The binder covered a patch where a helix near the target's N-terminus lies beside several strands and loops, with exposed hydrophobic side chains bordered by acidic ones. The target was the DNA-binding transcriptional dual regulator Crp from Gallionellaceae, and the binder was a helical miniprotein of 73 residues.

Target sequence: MPNNSALLEEIGSMLIQSDLFSHLPATELSAAAHYFGIDNIAQDETLYEEGDIGNFMCIVHSGNIAVTKANQNGQQVETVTLGRGRTLGEMAVLDGETRSATCKATEDTVLLTLSKEALDQMLEEHPRIGSNIIRTVAVSLSRRLHKAAGQLVGHLV

Starting binder: MKEFFESLSKAEKIIVSMYLRIARKEGVDPENVEDVIESFKESYKRSSSPKERRKALKELNKRFAELLEEASQ

All structures here were predicted, and all outcomes were computed from their interfaces rather than measured.

At the start, the binder's second helix laid Ala11, Ile14, Ile15, Met18, Tyr19 and Ile22 across a surface that included target Leu7, Ile38 and Val110, while its Arg21 and Lys25 paired with target Glu10 and Glu9. The fourth helix added salt bridges from Arg54 and Lys58 to target Glu45 and Asp39, and set Leu68 against target Asn4 and Leu7. Each mutant was made from, and compared with, the best binder so far, the incumbent.

The first mutant, p.Glu69Asp, ranked higher than the starting design and became the incumbent. Near the end of the fourth helix, the glutamate had only grazed target Asn3, whereas the aspartate hydrogen-bonded to the backbone of target Asn4. The shorter side chain probably fitted this loop better, and the gain came despite binder Arg54 losing its salt bridge to target Glu45.

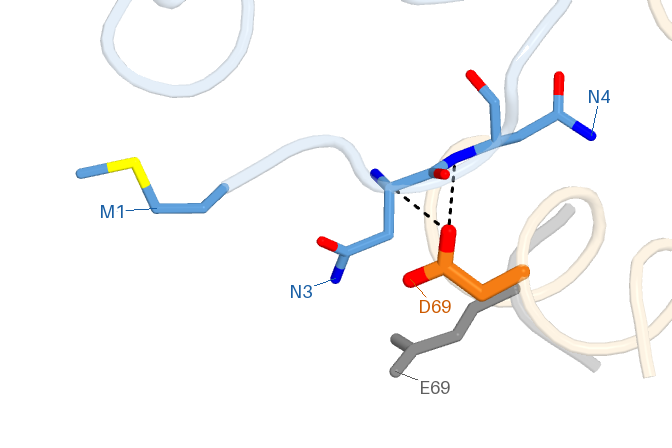
The p.Glu69Asp site, with the old side chain in gray, the new one in orange, and target Met1, Asn3 and Asn4 in blue. Throughout, dashed lines are the polar contacts of just the one model drawn; a bond that most other predictions lack is treated as absent in the text.

Combining p.Arg21His with p.Pro50Lys was predicted to diminish binding, and the pair was dropped. Histidine, shorter than arginine and mostly neutral, did not keep the salt bridge to target Glu10. In the fourth helix, Lys50 retained the proline's contact with target Glu45, added one with Ala42 and hydrogen-bonded to the Gln43 backbone. Either mutation could have been responsible for the decline.

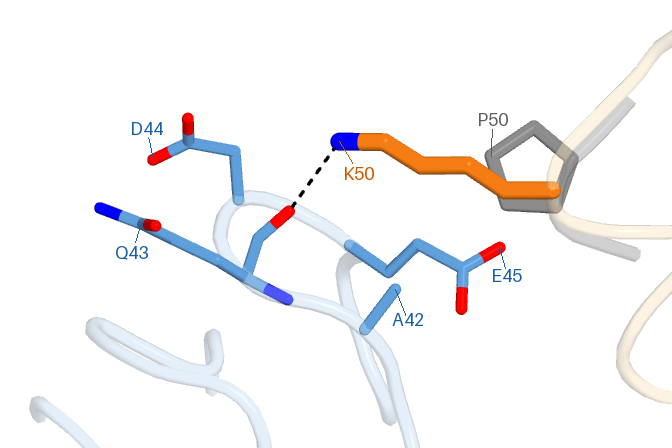
Binder p.Pro50Lys beside target Ala42, Gln43, Asp44 and Glu45.

With p.Glu26Arg and p.Arg54Lys, predicted affinity decreased sharply. Binder Glu26 had hydrogen-bonded to target Asn4 and rested against Ala6, while binder Arg54 had engaged target Asp39 and the Asn40 backbone. The mutant could not be placed reliably on the target, so its contacts are unknown. Reversing one charge and removing a guanidinium group, which can donate several hydrogen bonds, may have disturbed both sites.

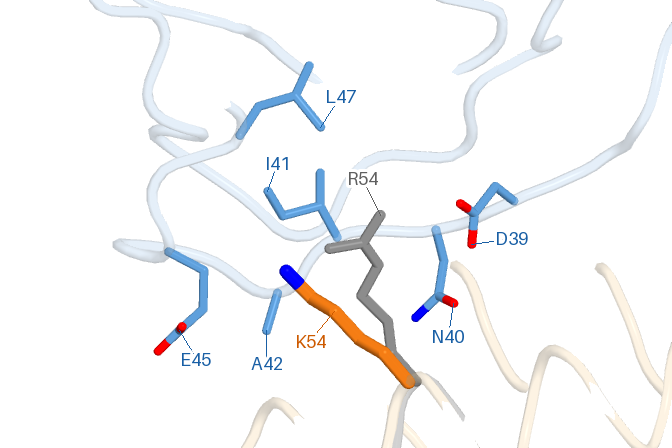
Binder p.Arg54Lys, overlaid on the incumbent's pose, with target Asp39, Asn40 and Glu45.

The mutant carrying p.Ala11Phe and p.Asp69Ser scored far below the incumbent. Binder Ala11 had nestled against target Asp108 and Thr109, and binder Asp69 had bonded to the target's Asn4 backbone. No dependable binding arrangement emerged. A phenyl ring may be too large for the space that held a methyl group, although this pair alone could not establish that.

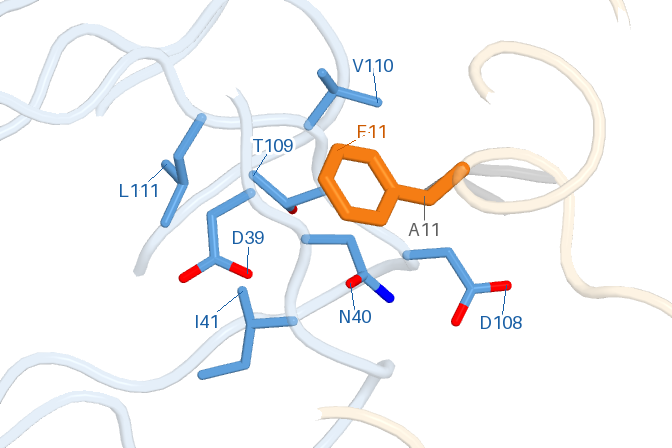
Binder p.Ala11Phe, superimposed on the incumbent's pose, near target Asp108, Thr109 and Val110.

Next, p.Pro50Glu with p.Leu57Pro ranked far lower. In the incumbent, Pro50 had touched target Glu45, and Leu57 had lain against target Asn40. The mutant's position was uncertain, but chemistry suggests two hazards: a new carboxylate facing an acidic residue, and a proline in the middle of the fourth helix, where it cannot donate the usual backbone hydrogen bond.

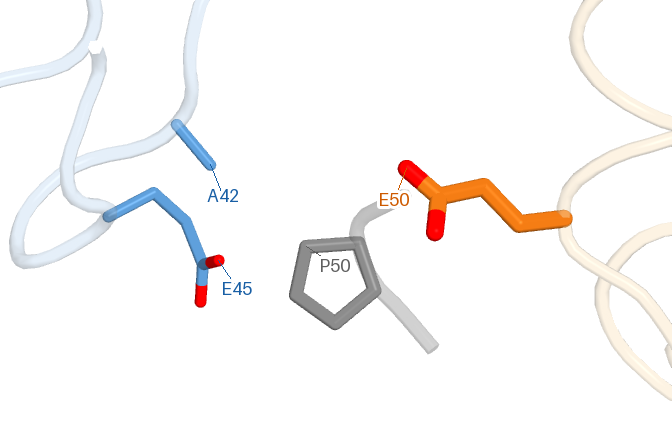
Binder p.Pro50Glu, laid onto the incumbent's pose, with target Ala42 and Glu45.

Predicted affinity increased with p.Ile14Glu and p.Asn61Gln, and both were carried forward. Binder Ile14 had simply leaned on target Val110. The glutamate preserved that contact and added hydrogen bonds to target His61 and Ser62, which suggests that this edge suits an aliphatic stem with a polar tip. Binder Gln61 kept the asparagine's hydrogen bond to the target's Ile38 backbone and also packed against that residue.

The neighbours adjusted too. Binder Lys58 gained a bond to the same backbone, Pro50 drew away from target Glu45, and binder Arg54 exchanged its bonds to target Asp39 and Asn40 for a salt bridge to Glu45. Neither mutation can be credited alone.

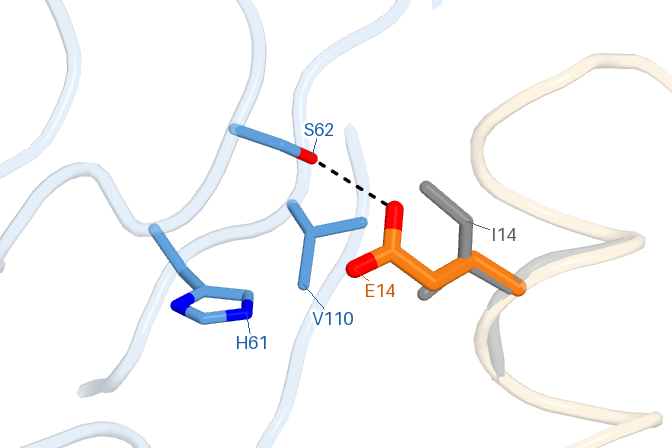
Binder p.Ile14Glu with target His61, Ser62 and Val110.

Together, p.Ile15Glu and p.Lys58Glu were predicted to diminish binding greatly. Binder Ile15 had sat among target Ile38, Asn40 and Val110, and binder Lys58 had paired with target Asp39. There was no trustworthy model of the new complex. Burying a charge at the first site and setting acid against acid at the second would both be expected to cost binding energy.

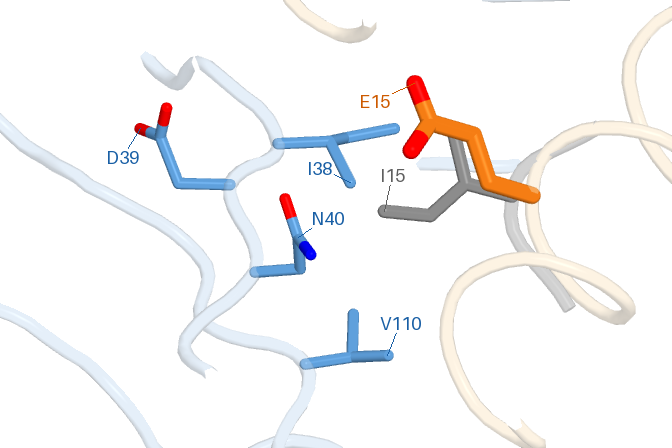
Binder p.Ile15Glu, overlaid on the incumbent's pose, among target Ile38, Asp39, Asn40 and Val110.

On its own, p.Asp69Ser scored about level with the incumbent and was not adopted. By now binder Asp69 only brushed target Asn3 and Asn4, and the serine made no lasting contact. This tolerance points toward p.Ala11Phe as the trouble in the earlier pairing, though the background had since changed.

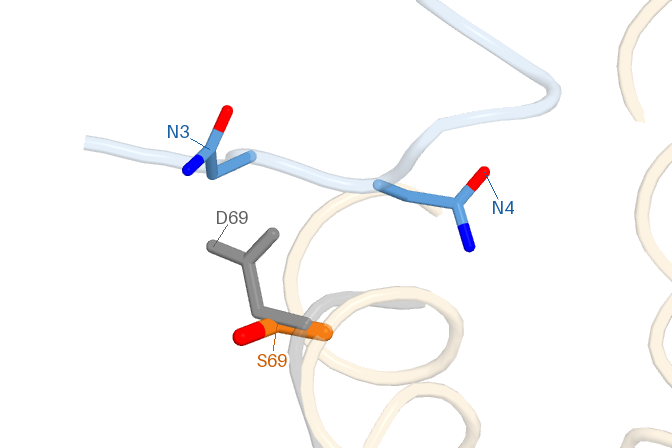
Binder p.Asp69Ser beside target Asn3 and Asn4.

The charge reversal p.Lys51Glu left predicted affinity essentially unchanged, so the lysine stayed. It had made only glancing contact with target Glu45 from the fourth helix, and the glutamate held no steady contact at all. Charge apparently mattered little at so peripheral a position.

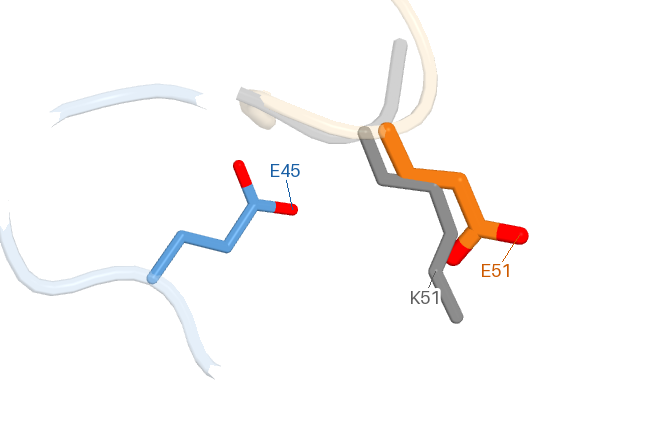
Binder p.Lys51Glu near target Glu45.

A mutant with p.Ile22Leu and p.Ser49Thr ranked alongside the incumbent without replacing it. Leucine covered target Ala6, Leu7 and Glu10 just as isoleucine had, so this helical surface seemed to accept either branching pattern. Binder position 49, in a loop, stayed clear of the target with either side chain.

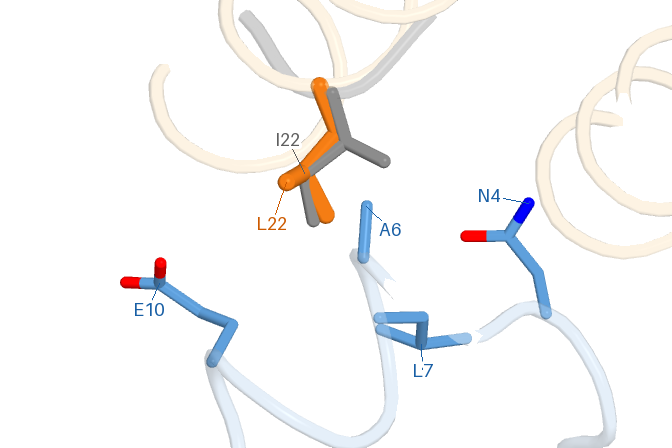
Binder p.Ile22Leu with target Asn4, Ala6, Leu7 and Glu10.

For p.Ile15Leu with p.Lys25Leu, predicted affinity was much lower. Binder Lys25 had by then only skimmed target Glu9, whereas binder Ile15 was seated against target Ile38, Asn40 and Val110. The mutant found no convincing placement. The strand surface may need isoleucine's particular shape, but losing a positive charge beside the acidic target helix could also have contributed.

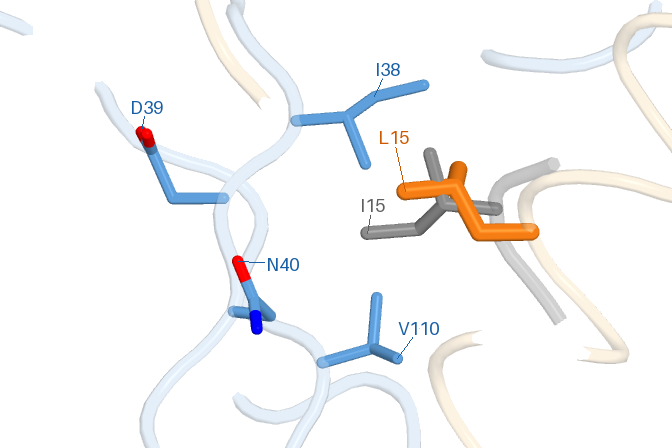
Binder p.Ile15Leu, superimposed on the incumbent's pose, with target Ile38, Asp39, Asn40 and Val110.

The pair p.Glu12Ser and p.Leu57Val scored far below the incumbent. These positions, in the second and fourth helices, scarcely touched target Asn40 before or after. Elsewhere, binder Lys58 lost its hydrogen bond to the target's Ile38 backbone, and binder Lys25 regained a salt bridge to target Glu9. The contacts hardly explain so large a fall, although both new residues favor helices less than those they replaced.

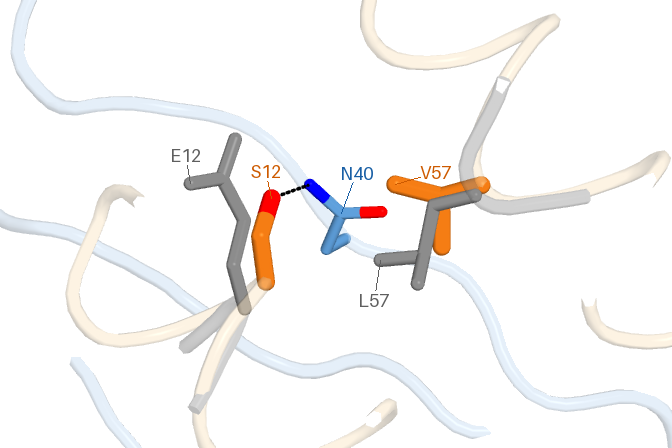
Binder p.Glu12Ser and p.Leu57Val around target Asn40.

Introducing p.Lys10Pro and p.Leu68Lys decreased predicted affinity steeply. Binder Lys10 had lightly touched target Asp108, while binder Leu68 had packed against target Asn4 and Leu7 and made a backbone hydrogen bond to Asn4. The new complex was too uncertain to read. A charge beside target Leu7 could be unfavorable, and proline might have altered the start of the binder's second helix.

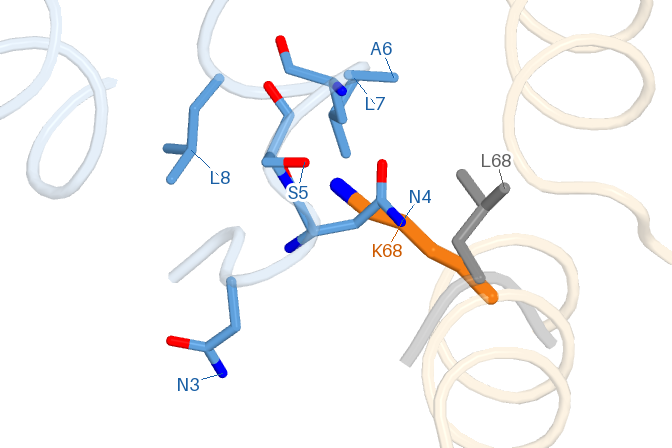
Binder p.Leu68Lys, laid onto the incumbent's pose, beside target residues Asn3 through Leu8.

The combination of p.Ser9Asn and p.Pro50Asn was predicted to boost binding and became the incumbent. In the loop before the second helix, Asn9 packed against target Asp108, which serine had only grazed. Binder Asn50 likewise settled against target Glu45, where the proline's contact had become faint. The backbone of binder Lys10 also gained a hydrogen bond to target Asp108. Neutral amides plausibly suit these acidic loops by adding polar contact without repulsion, though their separate contributions are unknown.

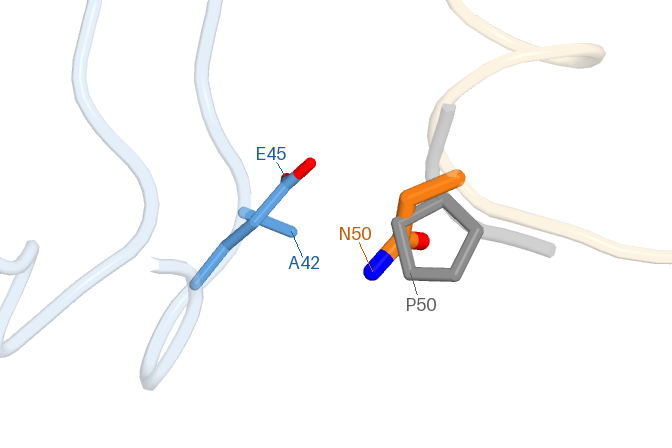
Binder p.Pro50Asn with target Ala42 and Glu45.

With p.Arg21Lys and p.Leu68Met, the ranking hardly moved, and neither was kept. Methionine reproduced the leucine's contacts with target Asn4 and Leu7, although binder Ser72 lost a hydrogen bond to Asn4. Binder Lys21 did not sustain the arginine's salt bridge to target Glu10. That bridge therefore looked dispensable, unless the methionine compensated for it.

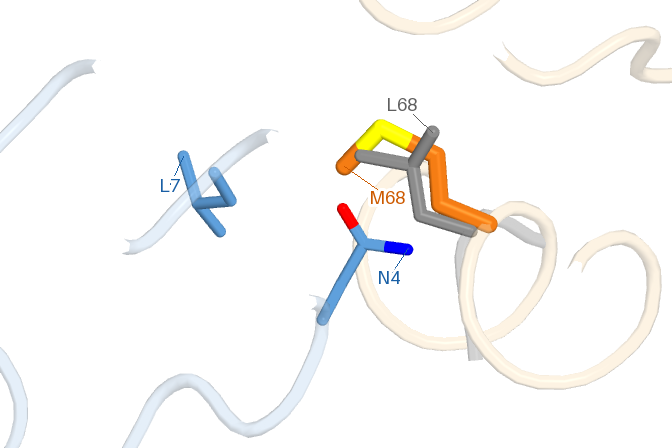
Binder p.Leu68Met beside target Asn4 and Leu7.

The aromatic mutations p.Leu57Tyr and p.Leu68Trp together ranked much lower. Tyr57, like the leucine, barely reached target Asn40. Binder Trp68 still lay against target Asn4 and Leu7 but lacked the backbone hydrogen bond. Nearby, binder Tyr19 lost target Leu7, and binder Glu26 lost its bond to target Asn4 and its contact with Ala6. New contacts from binder Met18 to target Leu7, and from binder Arg53 to target Asn40 and Glu45, did not offset this. The extra bulk may have shifted the binder away from its fit at the target's N-terminus.

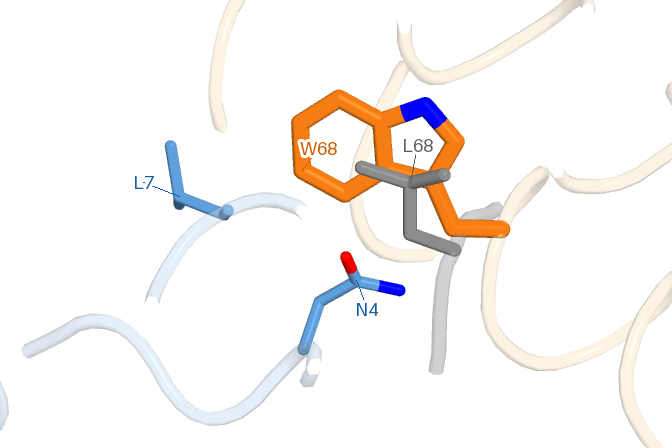
Binder p.Leu68Trp with target Asn4 and Leu7.

Predicted affinity was far lower for p.Lys10Met with p.Gln61Leu. Binder Lys10 had packed against target Asp108 and bonded to it through the main chain, and binder Gln61 had hydrogen-bonded to the target's Ile38 backbone. The mutant had no reliable orientation. Leucine's side chain cannot make that bond, and methionine removes a positive charge beside an acidic loop, so either could have mattered.

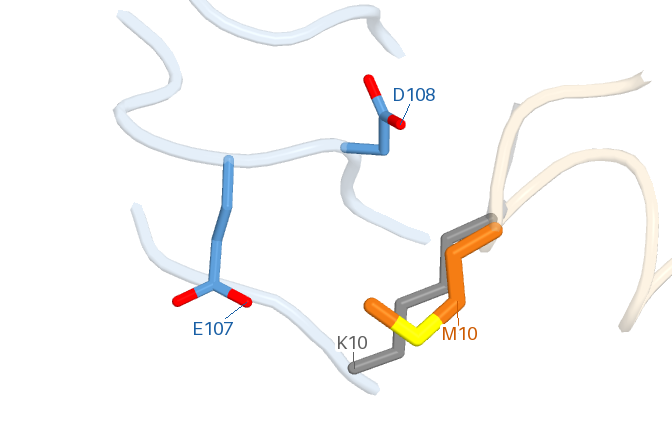
Binder p.Lys10Met, overlaid on the incumbent's pose, near target Glu107 and Asp108.

The best design overall carried p.Ser9Asn, p.Ile14Glu, p.Pro50Asn, p.Asn61Gln and p.Glu69Asp. It ranked far higher than the starting binder, and its interface was predicted with confidence.

Final binder: MKEFFESLNKAEKEIVSMYLRIARKEGVDPENVEDVIESFKESYKRSSSNKERRKALKELQKRFAELLDEASQ

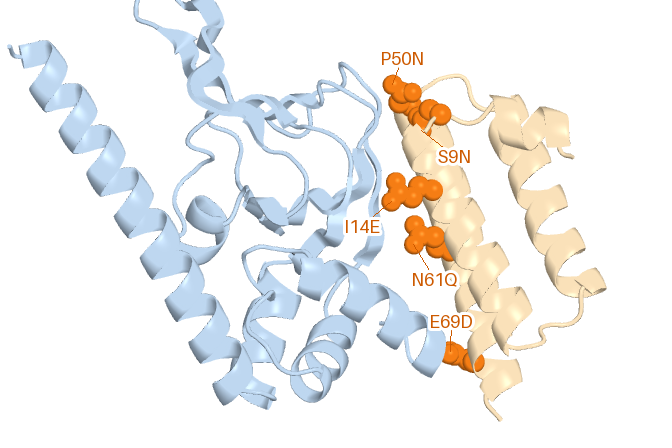
The whole final complex, with the target in pale blue, the binder in pale orange, and side chains that differ from the start as orange spheres.

Against this target, the predictions favored a closely fitted hydrophobic stripe on the binder: small Ala11 by target Thr109, Ile15 against target Ile38 and Val110, and Met18, Tyr19 and an aliphatic residue 22 toward the target helix. Leucine or methionine suited binder position 68, beside target Asn4 and Leu7. Around that core they favored polar partners, with binder Glu14 at target Ser62, Gln61 at the target's Ile38 backbone, Glu26 at target Asn4, and Asn9, Lys10 and Asn50 at the target's acidic loops. Basic Arg54 and Lys58 complemented target Glu45 and Asp39. Binder positions 49, 51 and 69 looked more forgiving.

The changes to avoid, inferred from paired mutations, were large aromatics at binder positions 11 and 68, charge or altered branching at 15, charge at 68, charge reversal at 26 or 58, a nonpolar residue at 61, and replacing Leu57 with proline, valine or tyrosine.